# Mutating a nanobody against a cobalamin-binding protein

The target is a cobalamin-binding protein from Rhodobacterales: MAPPHPEVGDSSGDEAAADITCLPFAQVTAEALDRIRPDVVVSSLVGPGFDCLDLSERLAAAGFRGKYRAIAPTVPDPDLVRREITDRFPALDFDLVVLADRS

The starting nanobody, numbered sequentially along its chain, is: DVQLVESGGGLVQPGGSLRLSCAASGDTSSIHRMGWYRQAPGKQRELVATINSGGNTHYADSVKGRFTISRDNAKNTVYLQMNSLRPEDTAVYYCNAHARTYYGSVDYYWGQGTLVTVSS

Co-folded model of the target and the binder:
Amino acid sequence: MAPPHPEVGDSSGDEAAADITCLPFAQVTAEALDRIRPDVVVSSLVGPGFDCLDLSERLAAAGFRGKYRAIAPTVPDPDLVRREITDRFPALDFDLVVLADRS
Amino acid sequence: DVQLVESGGGLVQPGGSLRLSCAASGDTSSIHRMGWYRQAPGKQRELVATINSGGNTHYADSVKGRFTISRDNAKNTVYLQMNSLRPEDTAVYYCNAHARTYYGSVDYYWGQGTLVTVSS
């Protein structure tokens, strides 16, 4: 299930759920990222007042060097989304996770 | 369903200007971003300009300062003002809308494409 707000946390690959912080998009600021120091940011592809392009811009502007993963159940052209973000923000470790695309 | 109707393509000389229009109809309340993409022969479709529902814009580096995207929310229409056109801008231009679905997925809708040719 894609989160309705960006989530930030530790990407250690185990059950680090205690290290997850959920922030409204408006509160994803350079100050908040410096305080939380997340390894991974996760969001829905589109959410309240933002989409992945908006969040990518903010993360890049804040100097975020971790992973950003946007999640969607379906996307007609996932490579188009990936190219839009990676071309614009080449230093951002972005990927799109399409839940229905398990074929 | 969202339908997109494009207009404004044509032949123009280098240095000239052209204005593309894209009117959206149908379930337009689900649209959170509209934009323009282009595809030249033998190349992948690439983003030209996009605008979200709050008015924030993004441009490909190759068009910054020359192209301007704008929207008229009352008409559900986006425009691409293309100035200082170059032969390299020759492509089929596609209007695109990103619409959120009930479960947080995104559907993409595309116009039919309009050809822009920049040549003397």
């Amino acid at each position: 299930m894609a989160p309705p707000h960006p989530e930030v946390g530790d990407s250690s690959g185990d059950e680090a759920a205690a290290d997850i912080t959920c922030l409204p998009f408006a509160q994803v600021t350079a100050e908040a990222l410096d305080r939380i120091r997340p390894d991974v940011v996760v969001s829905s592809l589109v959410g309240p007042g933002f989409d992945c392009l908006d969040l990518s811009e903010r993360l890049a502007a804040a100097g975020f060097r971790g992973k950003y993963r946007a999640i969607a159940p379906t996307v007609p052209d996932p490579d188009l989304v990936r190219r839009e973000i990676t071309d614009r923000f080449p230093a951002l470790d972005f990927d799109l996770v399409v839940l229905a695309d398990r074929s | 369903d969202v339908q997109l109707v494009e207009s404004g393509g044509g032949l123009v000389q280098p240095g000239g200007s052209l204005r593309l229009s894209c009117a959206a109809s149908g379930d337009t309340s689900s649209i959170h971003r509209m934009g323009w993409y282009r595809q030249a022969p033998g190349k992948q479709r690439e983003l030209v300009a996009t605008i979200n529902s709050g008015g924030n814009t993004h441009y490909a580096d190759s068009v910054k300062g020359r192209f301007t995207i704008s929207r008229d929310n009352a008409k559900n229409t986006v425009y691409l003002q293309m100035n200082s056109l170059r032969p390299e801008d020759t492509a089929v231009y596609y209007c695109n809308a990103h619409a959120r679905t009930y479960y947080g997925s995104v559907d993409y809708y595309w116009g039919q494409g309009t050809l822009v040719t920049v040549s003397s």

All structures here, and every gain, loss or lack of change, are computed estimates rather than measurements.

## CDR3 and the target loop around Pro76

In the first trial, the binder mutation Tyr108Phe is predicted to be helpful. Tyr108, in CDR3, lies against the target's Pro76 and Leu80, whereas phenylalanine settles among Val75, Pro76, Asp77 and Val81. Losing the hydroxyl probably lets the ring fit this largely nonpolar patch without burying a polar group. This variant becomes the incumbent, the best design so far and the base for the next trial.

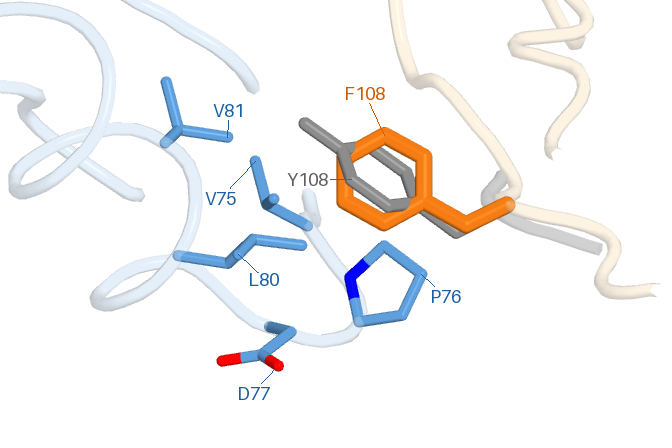
Tyr108Phe, with the old side chain in gray, the new one in orange, and target residues Val75, Pro76, Asp77, Leu80 and Val81 in blue. In every panel, a dashed line is a polar contact in that particular model; only those that persist from model to model count as bonds in the text.

Next door, Asp107Tyr is computed to be unfavorable. The aspartate only grazes the target's Pro76, and the variant cannot be placed reliably, so contacts do not explain the loss. Asp107 stays.

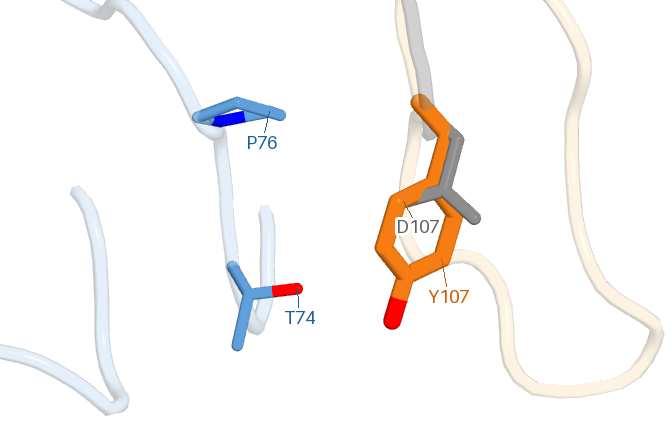
Asp107Tyr beside target residues Thr74 and Pro76.

With Tyr103Met, predicted binding is essentially unchanged. This CDR3 position trades a glancing touch on the target's Pro73 for contact with its Met1. Chain ends are often mobile, which may make that contact worth little. The incumbent stands.

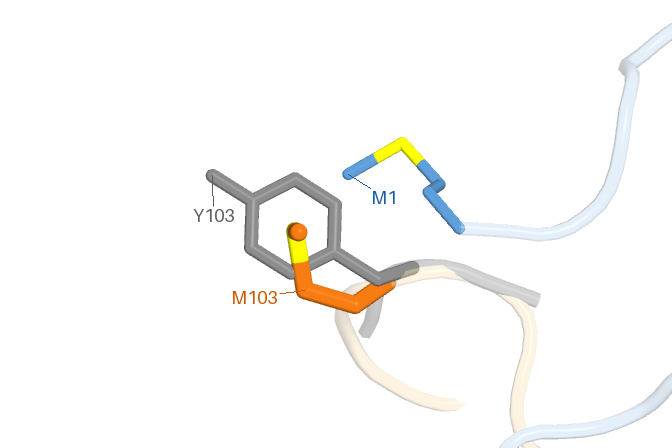
Tyr103Met with the target's Met1.

## CDR1 and CDR2 at the target's charged surface

Arg33Val and Tyr59Glu together are expected to reduce affinity greatly. In the incumbent, Arg33 of CDR1 forms salt bridges with the target's Asp51 and Asp54 and rests on Leu53, while Tyr59 of CDR2 only brushes the target's Arg88. The variant has no dependable bound structure. Losing the salt bridges is a plausible cause, but this trial cannot separate the mutations, and neither is kept.

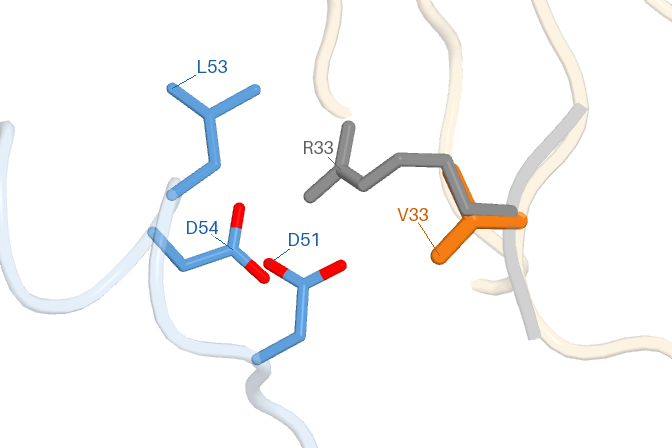
Arg33Val, with the variant laid onto the earlier design's pose, near target residues Asp51, Leu53 and Asp54.

## CDR3 between the target's loops

Predicted affinity is higher with Val106Thr, which joins the incumbent. Valine leans on the target's Leu45, and threonine leans on Val46 instead. The side chains are similar in shape, so a hydroxyl may simply suit a partly exposed site better than a methyl group. The shift in contact does not itself explain the gain.

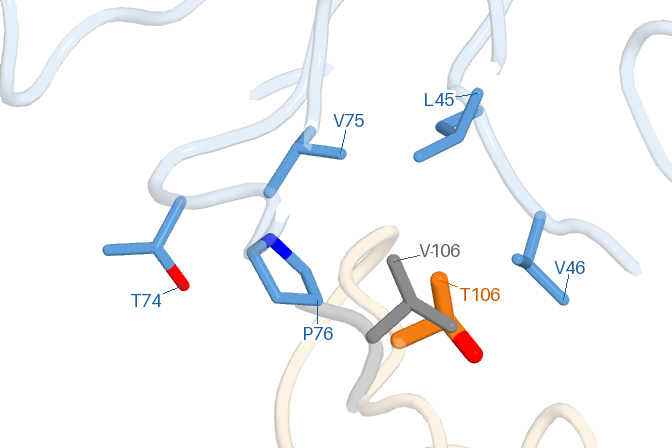
Val106Thr among target residues Leu45, Val46, Thr74, Val75 and Pro76.

The reversal Phe108Tyr is predicted to be very harmful. Phenylalanine sits against the target's Pro76, Asp77 and Val81, but with the hydroxyl restored, the binder's placement becomes uncertain. This agrees with a preference for a nonpolar ring, and Phe108 remains.

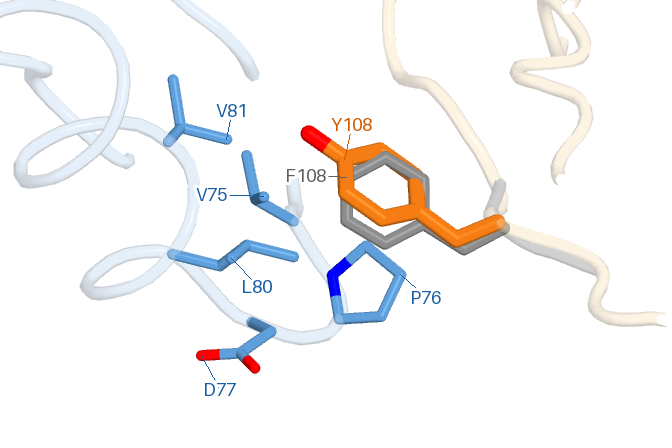
Phe108Tyr near target residues Pro76, Asp77 and Val81.

## CDR2 and CDR3 around the target's helices

Combining His58Tyr with Tyr103Val leaves predicted affinity far lower. His58, in CDR2, touches the target's Leu53 and Glu57 and hydrogen-bonds to Asp54, while the binder's Tyr103 now reaches the target's Met1. No trustworthy pose emerges for the variant. Tyrosine may be too bulky at position 58, but either mutation could be responsible, and both are dropped.

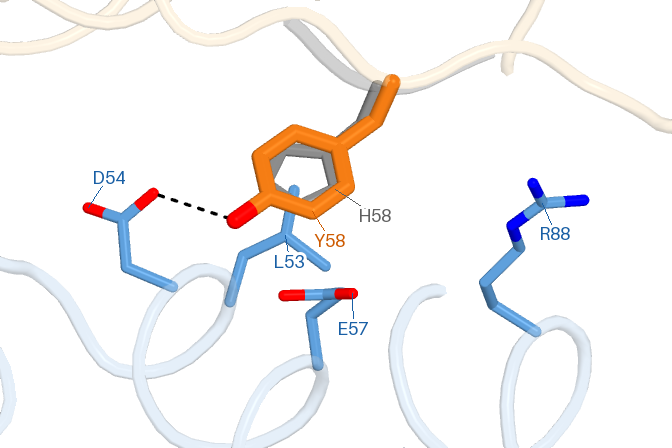
His58Tyr with target residues Leu53, Asp54, Glu57 and Arg88.

His58Asn alone is computed to be favorable. Asparagine keeps the contact with the target's Leu53 and exchanges the hydrogen bond to Asp54 for bonds to Glu57 and Arg88. Its compact amide can both donate and accept, which may suit a site between acidic and basic residues. Elsewhere, the binder's Thr50 replaces Arg33 against the target's Leu53, and the binder's Phe108 gains contact with the target's Leu80. Asn58 is carried forward.

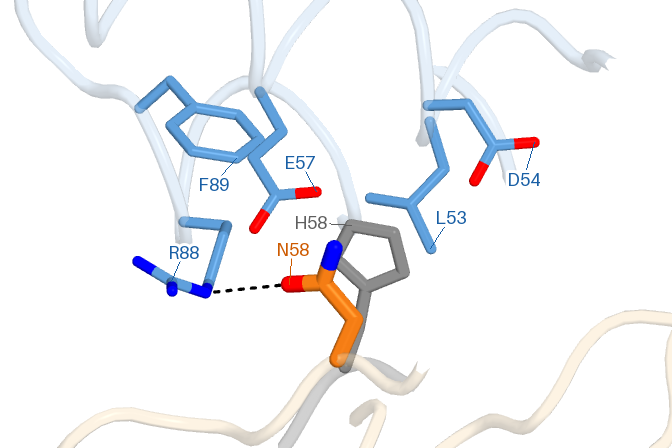
His58Asn among target residues Leu53, Asp54, Glu57, Arg88 and Phe89.

The CDR3 pair His98Arg and Tyr103Ile is expected to enhance affinity, and both enter the incumbent. His98 has no stable partner, whereas the longer, positive arginine forms a salt bridge with the target's Glu84. Tyr103 contacts the target's Met1 and Pro73, while isoleucine only skims Pro73.

The binder's Arg33 also leaves the target's Glu84 to pair with Asp54 and regain Leu53. Meanwhile, binder residues Thr50 and Asn58 lose their Leu53 contact and Glu57 hydrogen bond, respectively. Giving each arginine its own acidic partners could explain the gain, but neither mutation is tested alone.

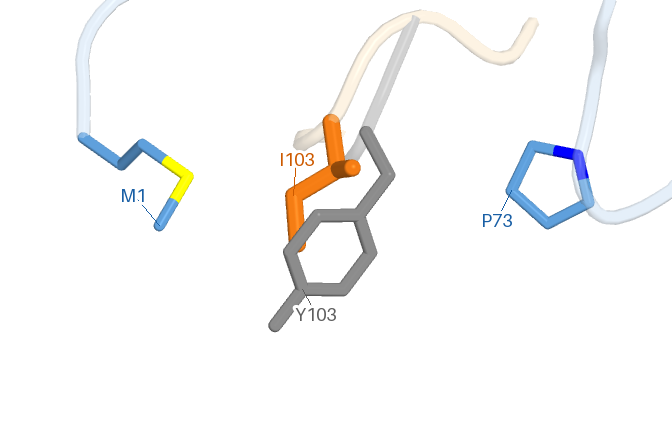
Tyr103Ile with target residues Met1 and Pro73.

## The acidic patch and nearby loops

Arg33Ile is predicted to be severely harmful and is discarded. Isoleucine could in principle cover the target's Leu53, but it cannot replace arginine's salt bridges to Asp51 and Asp54. The variant's binding mode is unresolved, yet this single mutation suggests that the positive charge matters.

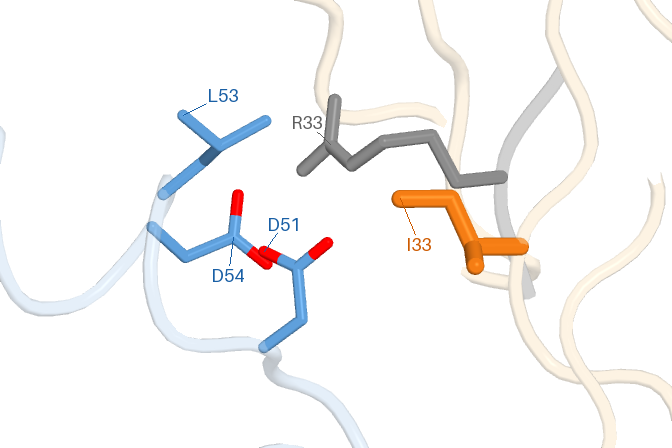
Arg33Ile facing target residues Asp51, Leu53 and Asp54.

When Phe108Tyr is tried on the current incumbent, predicted binding is sharply reduced. The ring still meets the target's Pro76 and Val81 but trades Asp77 for Leu45. Hydrogen bonds from the binder's His32 and Asn56 to the target's Asp51 and Glu57 also vanish, so accommodating the hydroxyl may shift the wider interface. Phe108 is retained.

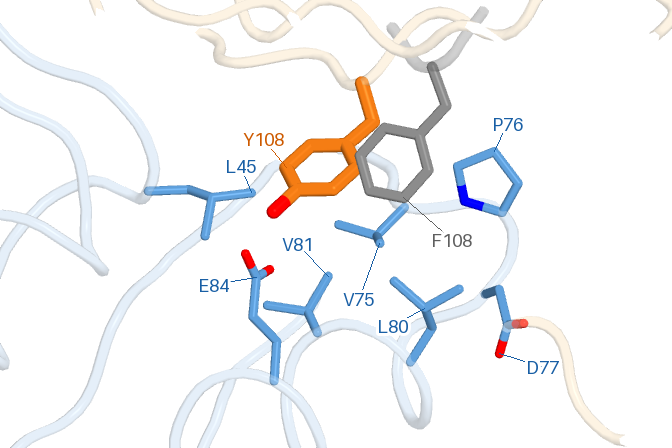
Phe108Tyr among target residues including Leu45, Pro76, Asp77 and Val81.

Thr106Tyr is predicted to be harmless but brings no gain. Threonine now only grazes the target's Leu45, Val46 and Pro76, while tyrosine lies against Val46 and Asp51 and hydrogen-bonds to the latter. The binder's His32 gives up its own Val46 contact and Asp51 bond, turning to the target's Phe50 and Asp54. The binder also gains an Ile103 contact with Pro73 and loses that of Phe108 with Asp77. These exchanges seem to cancel, and Thr106 stays.

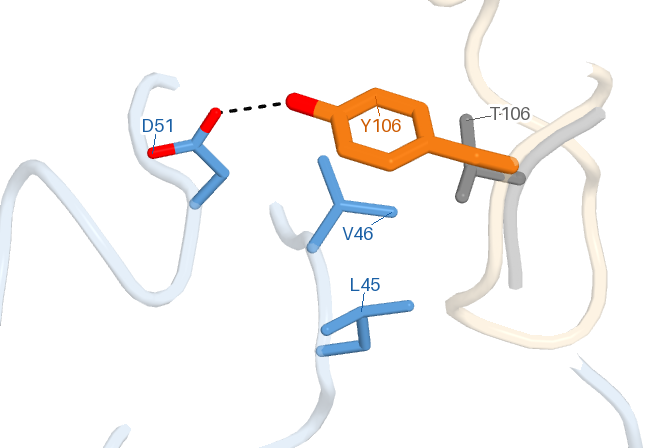
Thr106Tyr beside target residues Leu45, Val46 and Asp51.

In CDR2, Asn52Thr lowers predicted affinity. Asparagine hydrogen-bonds to the target's Asp54, which the shorter threonine hardly reaches. A new contact between the binder's Phe108 and the target's Leu80 apparently does not compensate, and the incumbent holds.

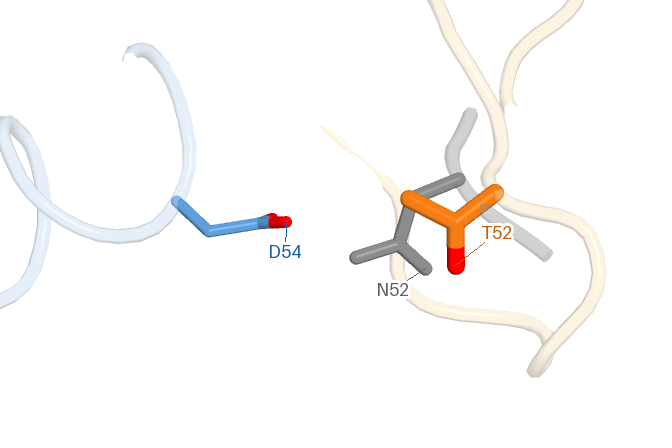
Asn52Thr with the target's Asp54.

## CDR3's loop contacts and CDR2 at Glu57

Ser105Trp is computed to be unfavorable and is not adopted. Both side chains rest on the target's Pro73, so the contacts offer no clear cause. The large ring may be hard to accommodate, and it finds no new partner.

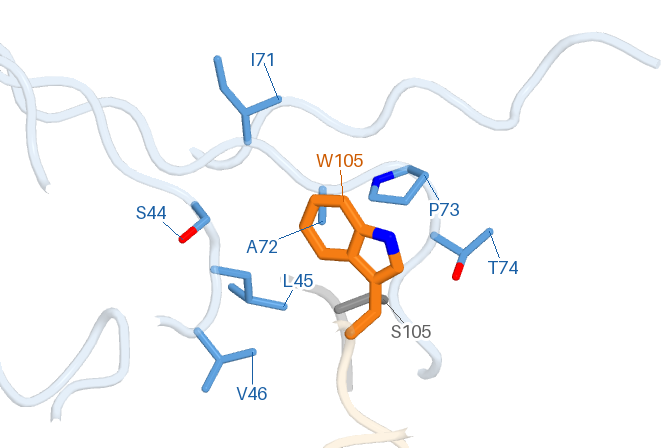
Ser105Trp near target residues Ser44 to Val46 and Ile71 to Thr74.

Together, Asn56Ser and Phe108Tyr are expected to reduce affinity substantially. In CDR2, serine loses asparagine's hydrogen bond to the target's Glu57, while the ring at 108 keeps the target's Pro76 but loses Asp77 and Val81. Phe108Tyr alone already causes a large predicted loss, so the cost of Asn56Ser is unknown. Neither is kept.

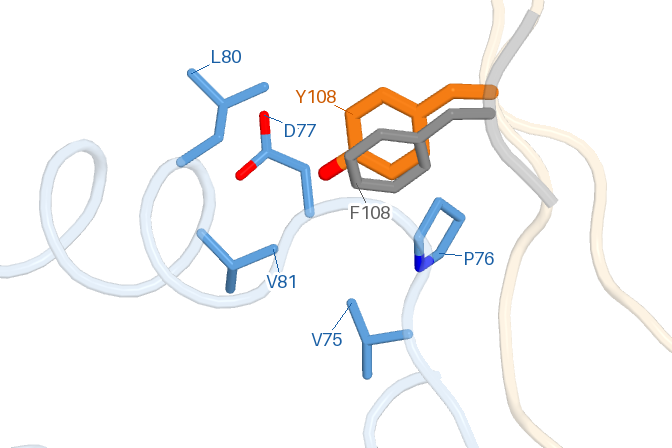
Phe108Tyr with target residues Val75, Pro76, Asp77, Leu80 and Val81.

Arg100Phe with Phe108Tyr gives much lower predicted affinity, leaving the incumbent in place. The binder's Arg100 touches the target's Val46 and hydrogen-bonds to the Gly47 backbone. Phenylalanine covers Val46, Gly47 and Pro48 but cannot make that bond, and the binder's Tyr108 moves off Pro76 and Asp77 to lie on Leu45 and Val81.

The binder's His32 also trades its Asp51 bond for one to Asp54 and meets the target's Gly49 and Phe50, while the binder's Asn56 loses its bond to Glu57. Phe108Tyr could account for the outcome, so Arg100Phe cannot be judged separately.

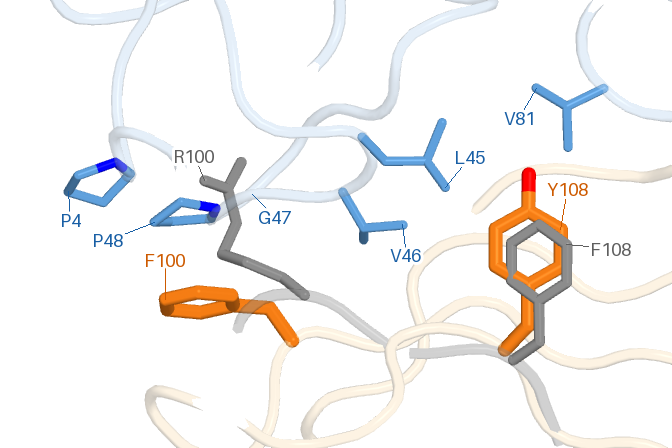
Arg100Phe and Phe108Tyr, with the old binder laid onto the new pose, near target residues Leu45 to Pro48 and Val81.

## The whole interface

The best design carries His58Asn, His98Arg, Tyr103Ile, Val106Thr and Tyr108Phe. Its interface is modelled with confidence, and its predicted binding is greatly improved over the start.

Its sequence is: DVQLVESGGGLVQPGGSLRLSCAASGDTSSIHRMGWYRQAPGKQRELVATINSGGNTNYADSVKGRFTISRDNAKNTVYLQMNSLRPEDTAVYYCNARARTYIGSTDFYWGQGTLVTVSS

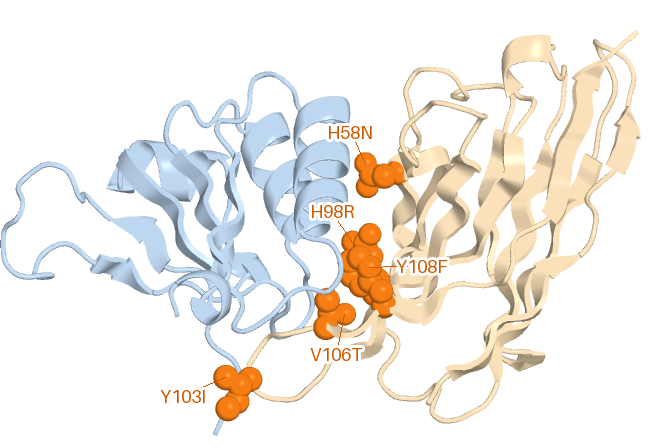
The final complex, with the target in pale blue, the binder in pale orange and side chains that differ from the start as orange spheres.

The predictions most clearly favor a nonpolar ring at binder position 108, against the target's Pro76 and Val81, and an arginine at 33, facing Asp51 and Asp54. An arginine at 98, paired with the target's Glu84, also appears useful, though it is only tested alongside Ile103.

In CDR2, they favor asparagines at 52 and 58, which hydrogen-bond to the target's Asp54 and Arg88. At 106, threonine is preferred to valine, and tyrosine does about as well as threonine. Position 103 seems fairly tolerant. The binder's framework residues Tyr37 and Trp110 cover the target's Leu80, but their importance is untested.

Above all, the predictions argue against tyrosine at 108 and against replacing Arg33 with a branched nonpolar side chain. They also disfavor threonine at 52, tryptophan at 105 and tyrosine at 107.